Scientist: The target is a helix-turn-helix domain protein from the Bacteroidota/Chlorobiota group: MTLGGKLKELREAKGLKQREVGYVIGLDGSFISQIELDKKSLNREHLSKLASFFKINEVELQILWLADKVFRTVQDEDIAEKSIRVVLERLSE

The starting antibody Fv, numbered sequentially along each chain, is: VH: QVQLQQSGAELVRPGASVTLSCKASGYLFLLLEMHWVKQTPVHGLEWIGTIDPFLDKAAYNQKFKGKAILTAGKSSSTAYMELRSLTSEDSAVYYCTGMLRGKSYWGQGTLVTVSA VL: DVVMTQTPLSLPVSLGDQASISCRSSQSLLNMLGTSSLHWYLQKPGQSPNLLIYKASNRASGVPDRFSGSGSGTDFTLKISRVEAEDLGVYFCSQSLEGTLTFGGGTKLEIK

Colleague: Every structure and binding outcome here is computed, not measured.

Scientist: With H: and L: marking the heavy and light chains, and target residues unprefixed, what do H:glycine 102 to valine and L:serine 37 to arginine do?

Colleague: They are predicted to improve binding, and this variant becomes the incumbent, the design to build on. Neither original residue holds the target steadily. Now L:Arg37 in CDR-L1 forms a salt bridge with Glu89, H:Val102 in CDR-H3 grazes Glu93, and L:Lys55 gains a hydrogen bond to the Glu93 backbone. Arginine's length and positive charge plausibly suit this acidic patch, though either change could contribute.

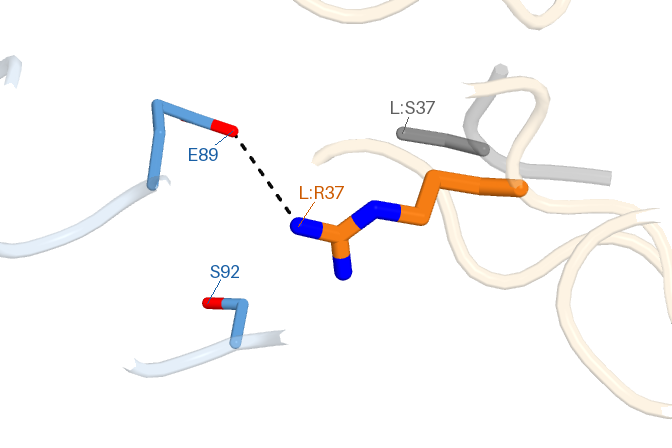
L:serine 37 to arginine beside Glu89 and Ser92, with the old side chain gray, the new one orange and target residues blue. These views use one predicted model apiece and draw its polar contacts as dashes; the discussion ignores those that don't recur across predictions.

Scientist: What about H:glycine 26 to alanine and H:tyrosine 27 to phenylalanine, in CDR-H1?

Colleague: Predicted binding is essentially unchanged, so the incumbent stays. H:Ala26 keeps the backbone hydrogen bond to Asn57, and H:Phe27 brushes Val59 as tyrosine does, suggesting the hydroxyl matters little.

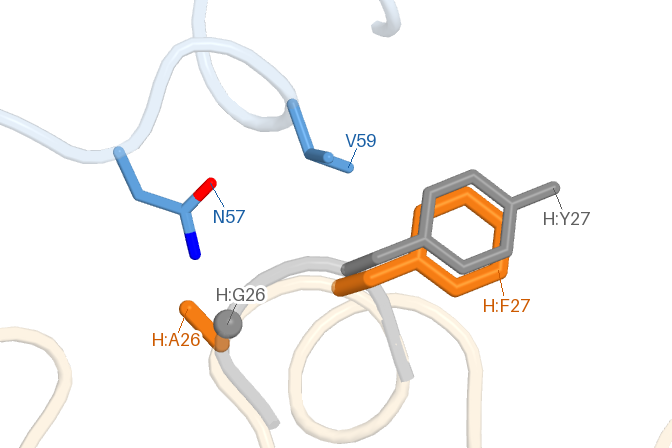
H:glycine 26 to alanine and H:tyrosine 27 to phenylalanine, with Asn57 and Val59.

Scientist: And H:glycine 26 to leucine, H:leucine 30 to isoleucine and H:phenylalanine 54 to leucine?

Colleague: That variant is expected to be a much weaker binder. In the incumbent, H:Leu30 rests against Asn57, Val59 and Glu60, while H:Phe54 in CDR-H2 covers Glu60, Ile63 and Leu64. Altered branching and a lost ring may spoil that fit, but the variant cannot be placed reliably.

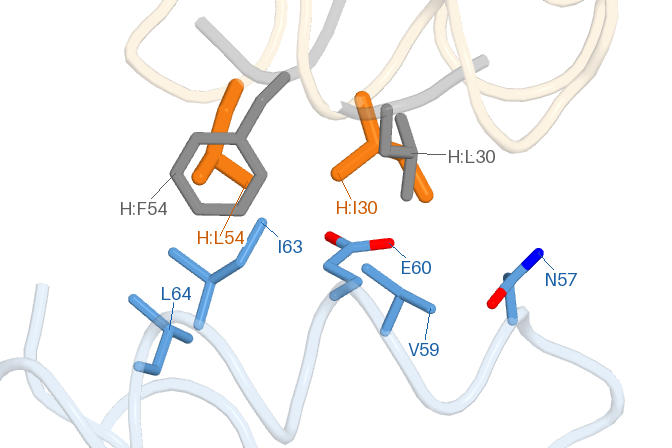
H:leucine 30 to isoleucine and H:phenylalanine 54 to leucine, with Val59, Glu60 and Ile63.

Scientist: How about H:glycine 26 to alanine, H:leucine 30 to tyrosine and L:arginine 37 to glutamine?

Colleague: This is computed to be unfavorable. H:Ala26 still bonds to Asn57, but H:Tyr30 loses leucine's contact with Val59. Neutral L:Gln37 gives up the Glu89 salt bridge, and L:Lys55 lets go of Glu93. Losses on either chain could be responsible.

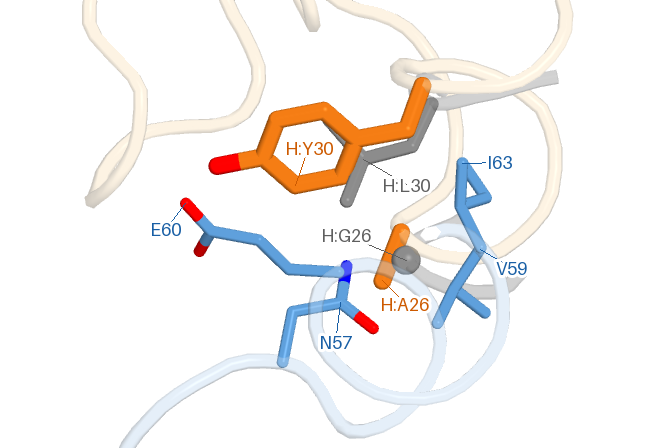
H:leucine 30 to tyrosine and H:glycine 26 to alanine, with Asn57, Val59 and Glu60.

Scientist: Take H:leucine 30 to proline, H:phenylalanine 54 to tyrosine, L:leucine 33 to aspartate and L:arginine 37 to asparagine.

Colleague: They are predicted to impair binding severely, leaving no trustworthy structure. L:Leu33 normally lies against Glu89 and Arg90. An acid there may repel Glu89 just as its arginine partner disappears, and proline may distort CDR-H1.

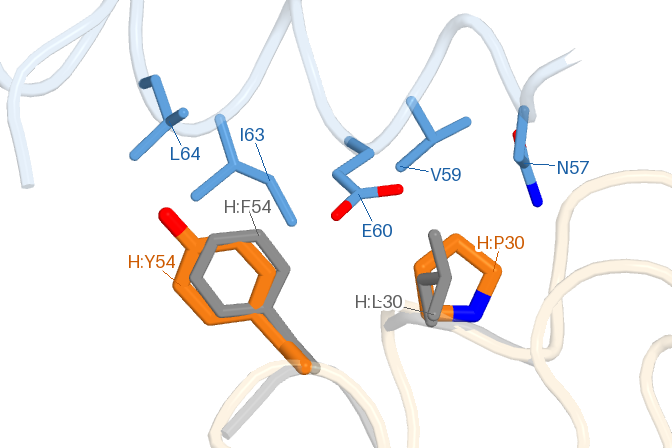
H:phenylalanine 54 to tyrosine and H:leucine 30 to proline, overlaid on the incumbent's pose near Val59, Glu60 and Ile63.

Scientist: What of H:glycine 26 to leucine, H:leucine 31 to methionine and L:leucine 33 to alanine?

Colleague: A far weaker binder is expected, and its contacts are uncertain. H:Leu31 sits on hydrophobic Val59 and Ile63, where flexible methionine may settle less well. L:Ala33 probably falls short of Glu89 and Arg90.

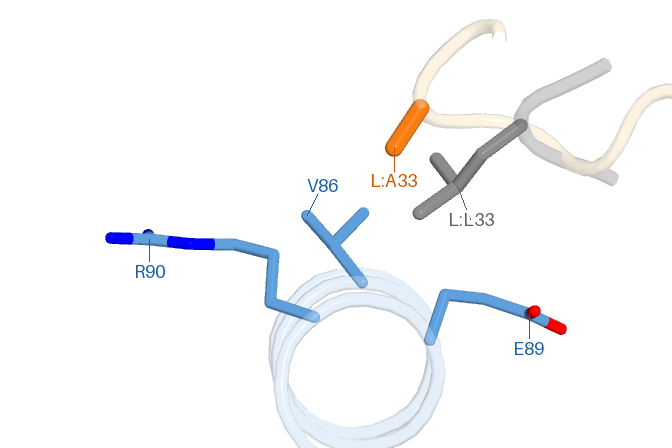
L:leucine 33 to alanine, with Val86, Glu89 and Arg90.

Scientist: And H:leucine 30 to phenylalanine, H:leucine 31 to tyrosine and L:leucine 33 to valine?

Colleague: The set is computed to be strongly unfavorable. No dependable arrangement emerges, but neighboring rings might crowd Val59, while valine shortens the reach toward Arg90.

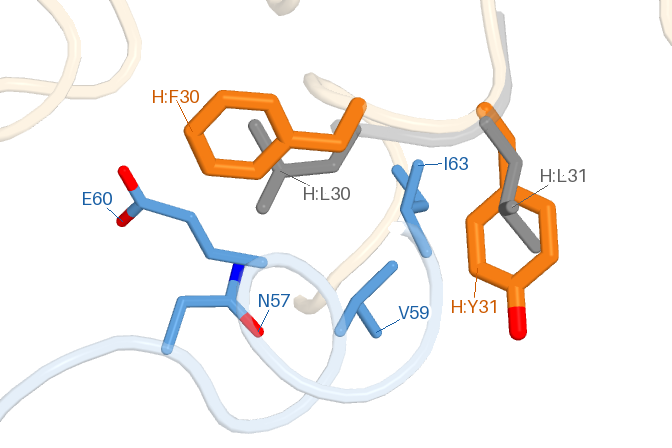
H:leucine 30 to phenylalanine and H:leucine 31 to tyrosine, with Val59, Glu60 and Ile63.

Scientist: What about H:phenylalanine 54 to tyrosine with the framework change L:tyrosine 54 to lysine?

Colleague: The pair is computed to be about neutral and is not kept. H:Tyr54 retains Ile63 but loses Glu60 and Leu64, while L:Lys54, like its predecessor, makes no lasting contact. Elsewhere, L:Lys55 loses its bond to the Ser92 backbone. A new backbone hydrogen bond from H:Tyr27 to Asn57 and contact between L:Leu33 and Glu93 may compensate.

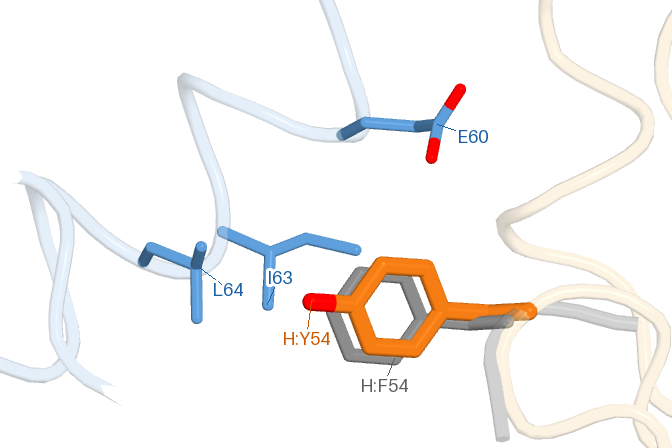
H:phenylalanine 54 to tyrosine, with Glu60, Ile63 and Leu64.

Scientist: Consider H:glycine 26 to aspartate, H:leucine 30 to phenylalanine, H:leucine 31 to glycine and L:leucine 33 to lysine.

Colleague: These are predicted to impair binding greatly, with the geometry unresolved. Three interface leucines go at once, and H:Gly31 has no side chain to cover Val59 and Ile63, so lost packing is a likely cause.

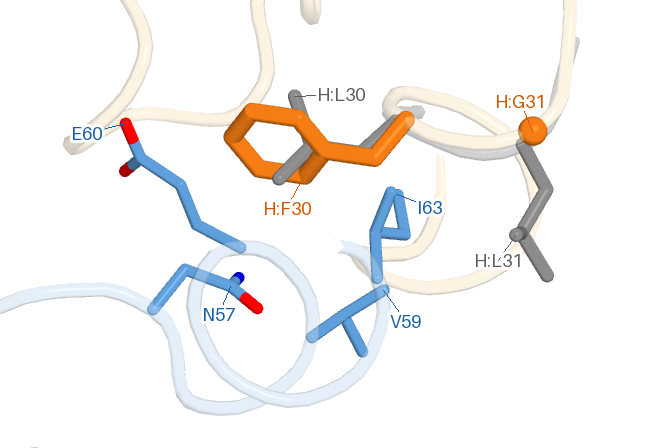
H:leucine 30 to phenylalanine and H:leucine 31 to glycine, with Val59, Glu60 and Ile63.

Scientist: And H:arginine 101 to threonine, L:methionine 32 to tryptophan, L:tyrosine 54 to glutamine and L:lysine 55 to valine?

Colleague: This is expected to be a much weaker binder, with no reliable placement. Tryptophan may overfill methionine's spot against Arg85, Val86 and Glu89. In CDR-L2, valine's side chain cannot replace lysine's hydrogen bonds to the Ser92 and Glu93 backbones. The other two positions have no steady contact to lose.

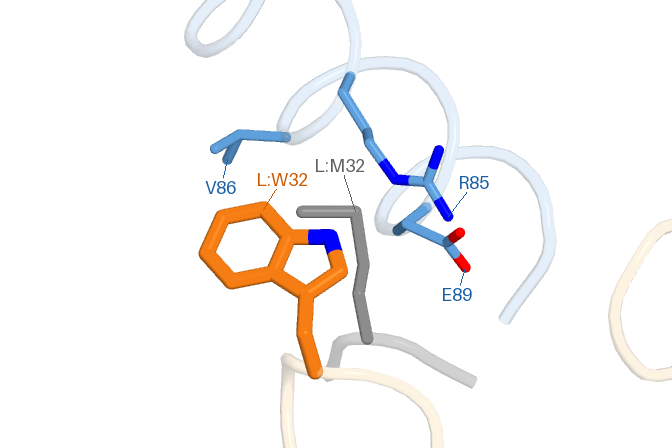
L:methionine 32 to tryptophan, with Arg85, Val86 and Glu89.

Scientist: What follows from H:phenylalanine 54 to valine, H:arginine 101 to methionine, L:asparagine 31 to glycine and L:leucine 33 to phenylalanine?

Colleague: Together they are computed to be highly unfavorable. The new contacts are unclear, but glycine removes the L:Asn31 side chain, probably costing its hydrogen bond to Glu89, and valine may be too small to span Ile63 and Leu64.

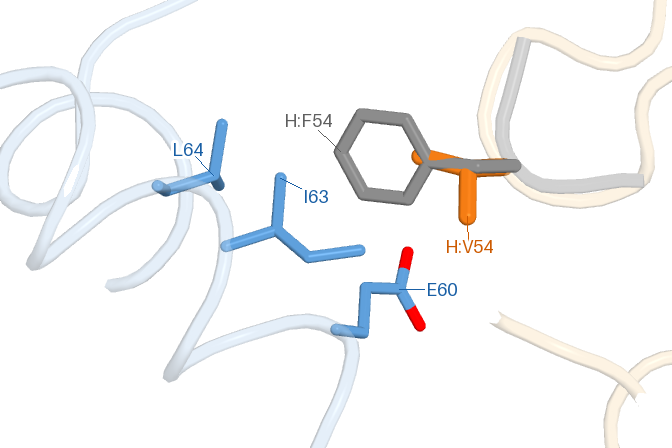
H:phenylalanine 54 to valine, overlaid on the incumbent's pose near Glu60, Ile63 and Leu64.

Scientist: How about H:leucine 31 to tyrosine and H:phenylalanine 54 to methionine?

Colleague: They are predicted to impair binding sharply, and no convincing complex results. Both original residues touch Ile63, which suggests that this patch is sensitive to shape as well as hydrophobicity.

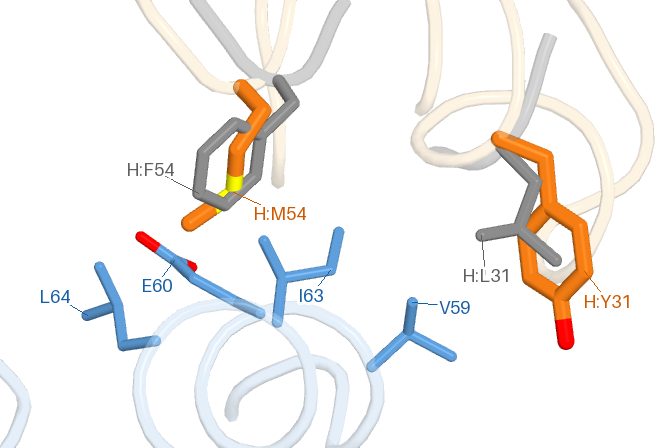
H:phenylalanine 54 to methionine and H:leucine 31 to tyrosine, with Val59, Ile63 and Leu64.

Scientist: And H:phenylalanine 54 to leucine with L:arginine 37 to glycine?

Colleague: A far weaker binder is expected, its position uncertain. Removing both the ring on Ile63 and Leu64 and the charge facing Glu89 probably loosens both chains' hold.

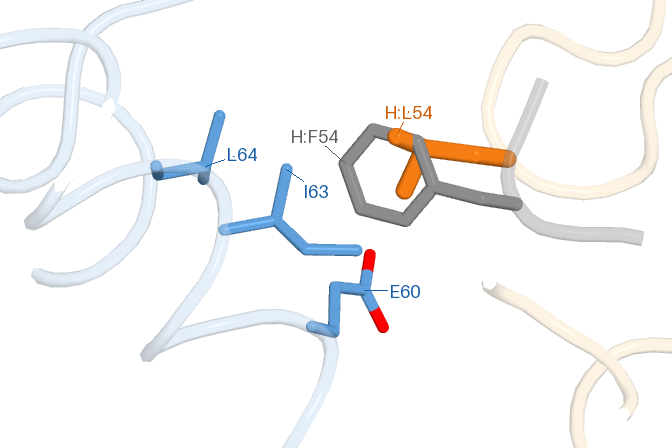
H:phenylalanine 54 to leucine, with Glu60, Ile63 and Leu64.

Scientist: What of L:methionine 32 to isoleucine, L:threonine 35 to serine and L:lysine 55 to asparagine?

Colleague: These are computed to be favorable, and all three enter the incumbent. L:Ile32 preserves the packing against Arg85, Val86 and Glu89. L:Ser35 hydrogen-bonds to Glu93, where threonine has no steady contact, while L:Asn55 keeps the Ser92 backbone bond but releases Glu93. In addition, H:Val102 meets Ser92, L:Leu33 reaches Glu93, and L:Arg37 bonds to the Glu89 backbone. The combination seems to fit the target's C-terminal end more closely.

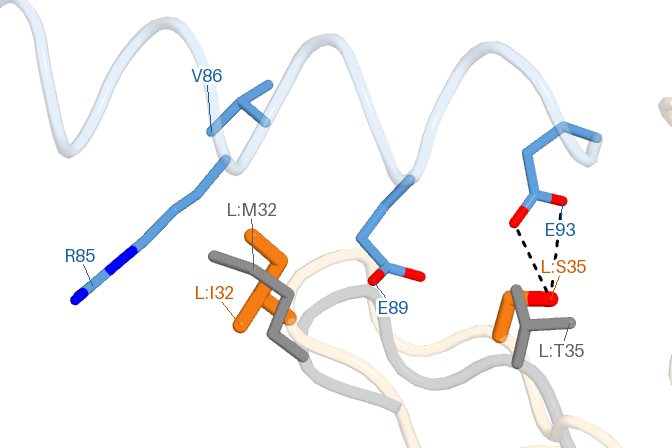
L:methionine 32 to isoleucine and L:threonine 35 to serine, with Val86, Glu89 and Glu93.

Scientist: Take H:glycine 26 to aspartate, H:leucine 30 to proline, H:arginine 101 to isoleucine and L:leucine 33 to glutamate.

Colleague: That is predicted to impair binding heavily, without a credible structure. L:Glu33 would put negative charge against Glu89 and Glu93, and proline may disrupt packing around Val59. The light touch of H:Arg101 on Leu91 and Ser92 could also go.

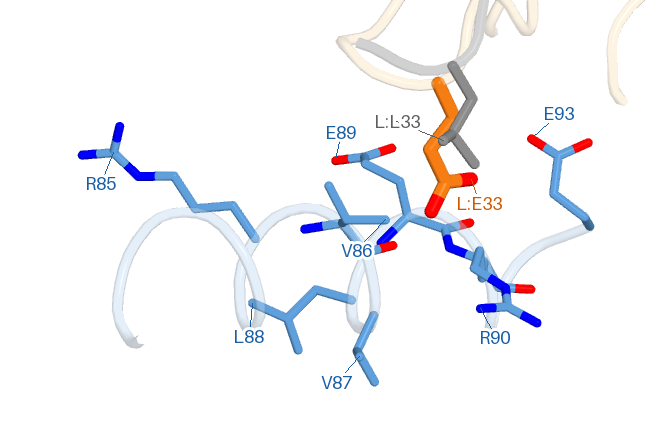
L:leucine 33 to glutamate, overlaid on the incumbent's pose near Glu89, Arg90 and Glu93.

Scientist: What about the reversions L:arginine 37 to serine and L:asparagine 55 to lysine?

Colleague: The variant is expected to be a weaker binder. L:Lys55 still bonds to Ser92, but L:Ser37 loses arginine's salt bridges to Glu89 and Glu93 and its bonds to the Glu89 and Ser92 backbones. L:Leu33 and L:Ser35 also release Glu93, and H:Val102 leaves Ser92. Arginine may therefore organize its neighbors, though it does not change alone.

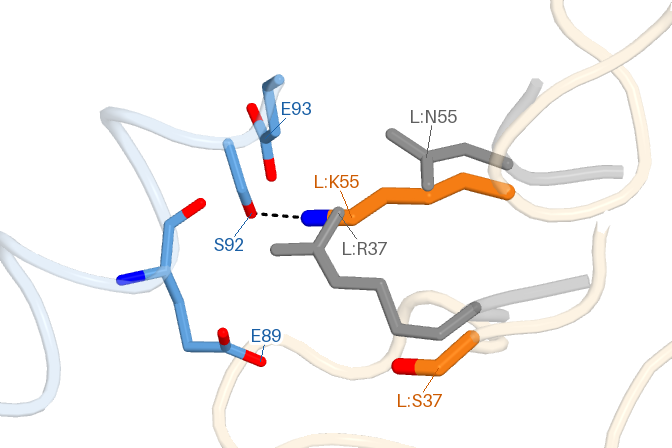
L:asparagine 55 to lysine and L:arginine 37 to serine, with Glu89, Ser92 and Glu93.

Scientist: And H:aspartate 56 to glycine and H:lysine 57 to arginine in CDR-H2, with H:methionine 99 to lysine and H:leucine 100 to histidine in CDR-H3?

Colleague: They are predicted to improve binding, and all four are kept. None contacts the target steadily before or after. H:Val102 gains packing against Glu93, but the contacts otherwise leave the result unexplained.

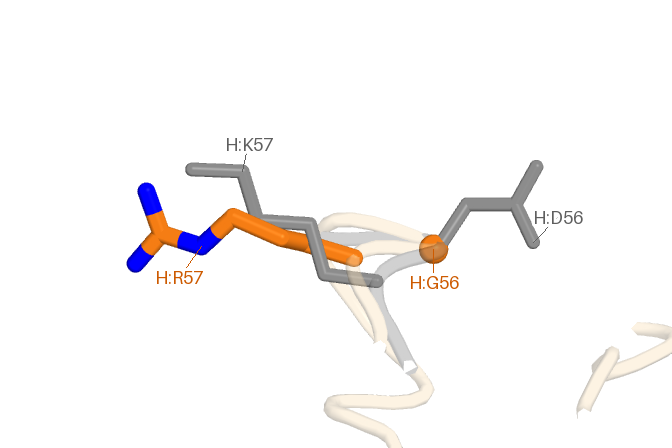
H:aspartate 56 to glycine and H:lysine 57 to arginine, with no target residue near enough to draw.

Scientist: Which design comes out best overall?

Colleague: This incumbent is expected to be a much stronger binder than the start, with moderate confidence in its modelled interface. It carries H:Gly56, H:Arg57, H:Lys99, H:His100, H:Val102, L:Ile32, L:Ser35, L:Arg37 and L:Asn55: VH: QVQLQQSGAELVRPGASVTLSCKASGYLFLLLEMHWVKQTPVHGLEWIGTIDPFLGRAAYNQKFKGKAILTAGKSSSTAYMELRSLTSEDSAVYYCTGKHRVKSYWGQGTLVTVSA VL: DVVMTQTPLSLPVSLGDQASISCRSSQSLLNILGSSRLHWYLQKPGQSPNLLIYNASNRASGVPDRFSGSGSGTDFTLKISRVEAEDLGVYFCSQSLEGTLTFGGGTKLEIK

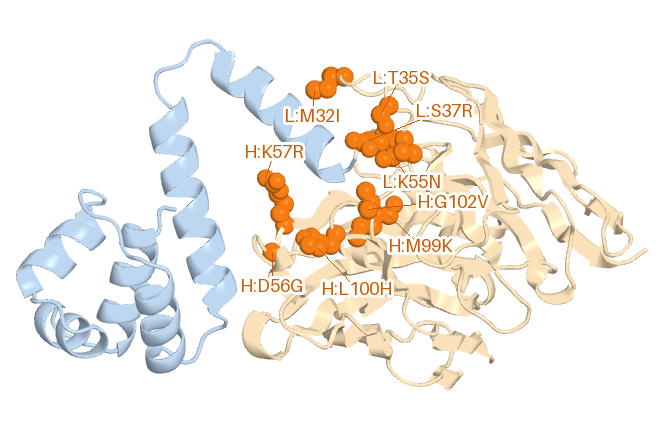
The final complex, target pale blue and binder pale orange, with side chains that differ from the start as orange spheres.

Scientist: So what does this target want from a binder?

Colleague: The predictions favor holding two patches. Around Val59, Ile63 and Leu64, they favor aliphatic H:Leu30 and H:Leu31 and an aromatic ring like that of H:Phe54, with H:Lys74 pairing with Glu60. From Arg85 to Glu93, they favor positively charged L:Arg37, nonpolar packing from L:Ile32, L:Leu33 and H:Val102, and hydrogen bonds from L:Asn31, L:Ser35, L:Asn55 and H:Arg101.

They disfavor combinations that remove L:Arg37, make H:Phe54 nonaromatic, or replace those three leucines with bulky, tiny or charged residues or proline. Because every variant combines changes, each single-position preference remains an inference.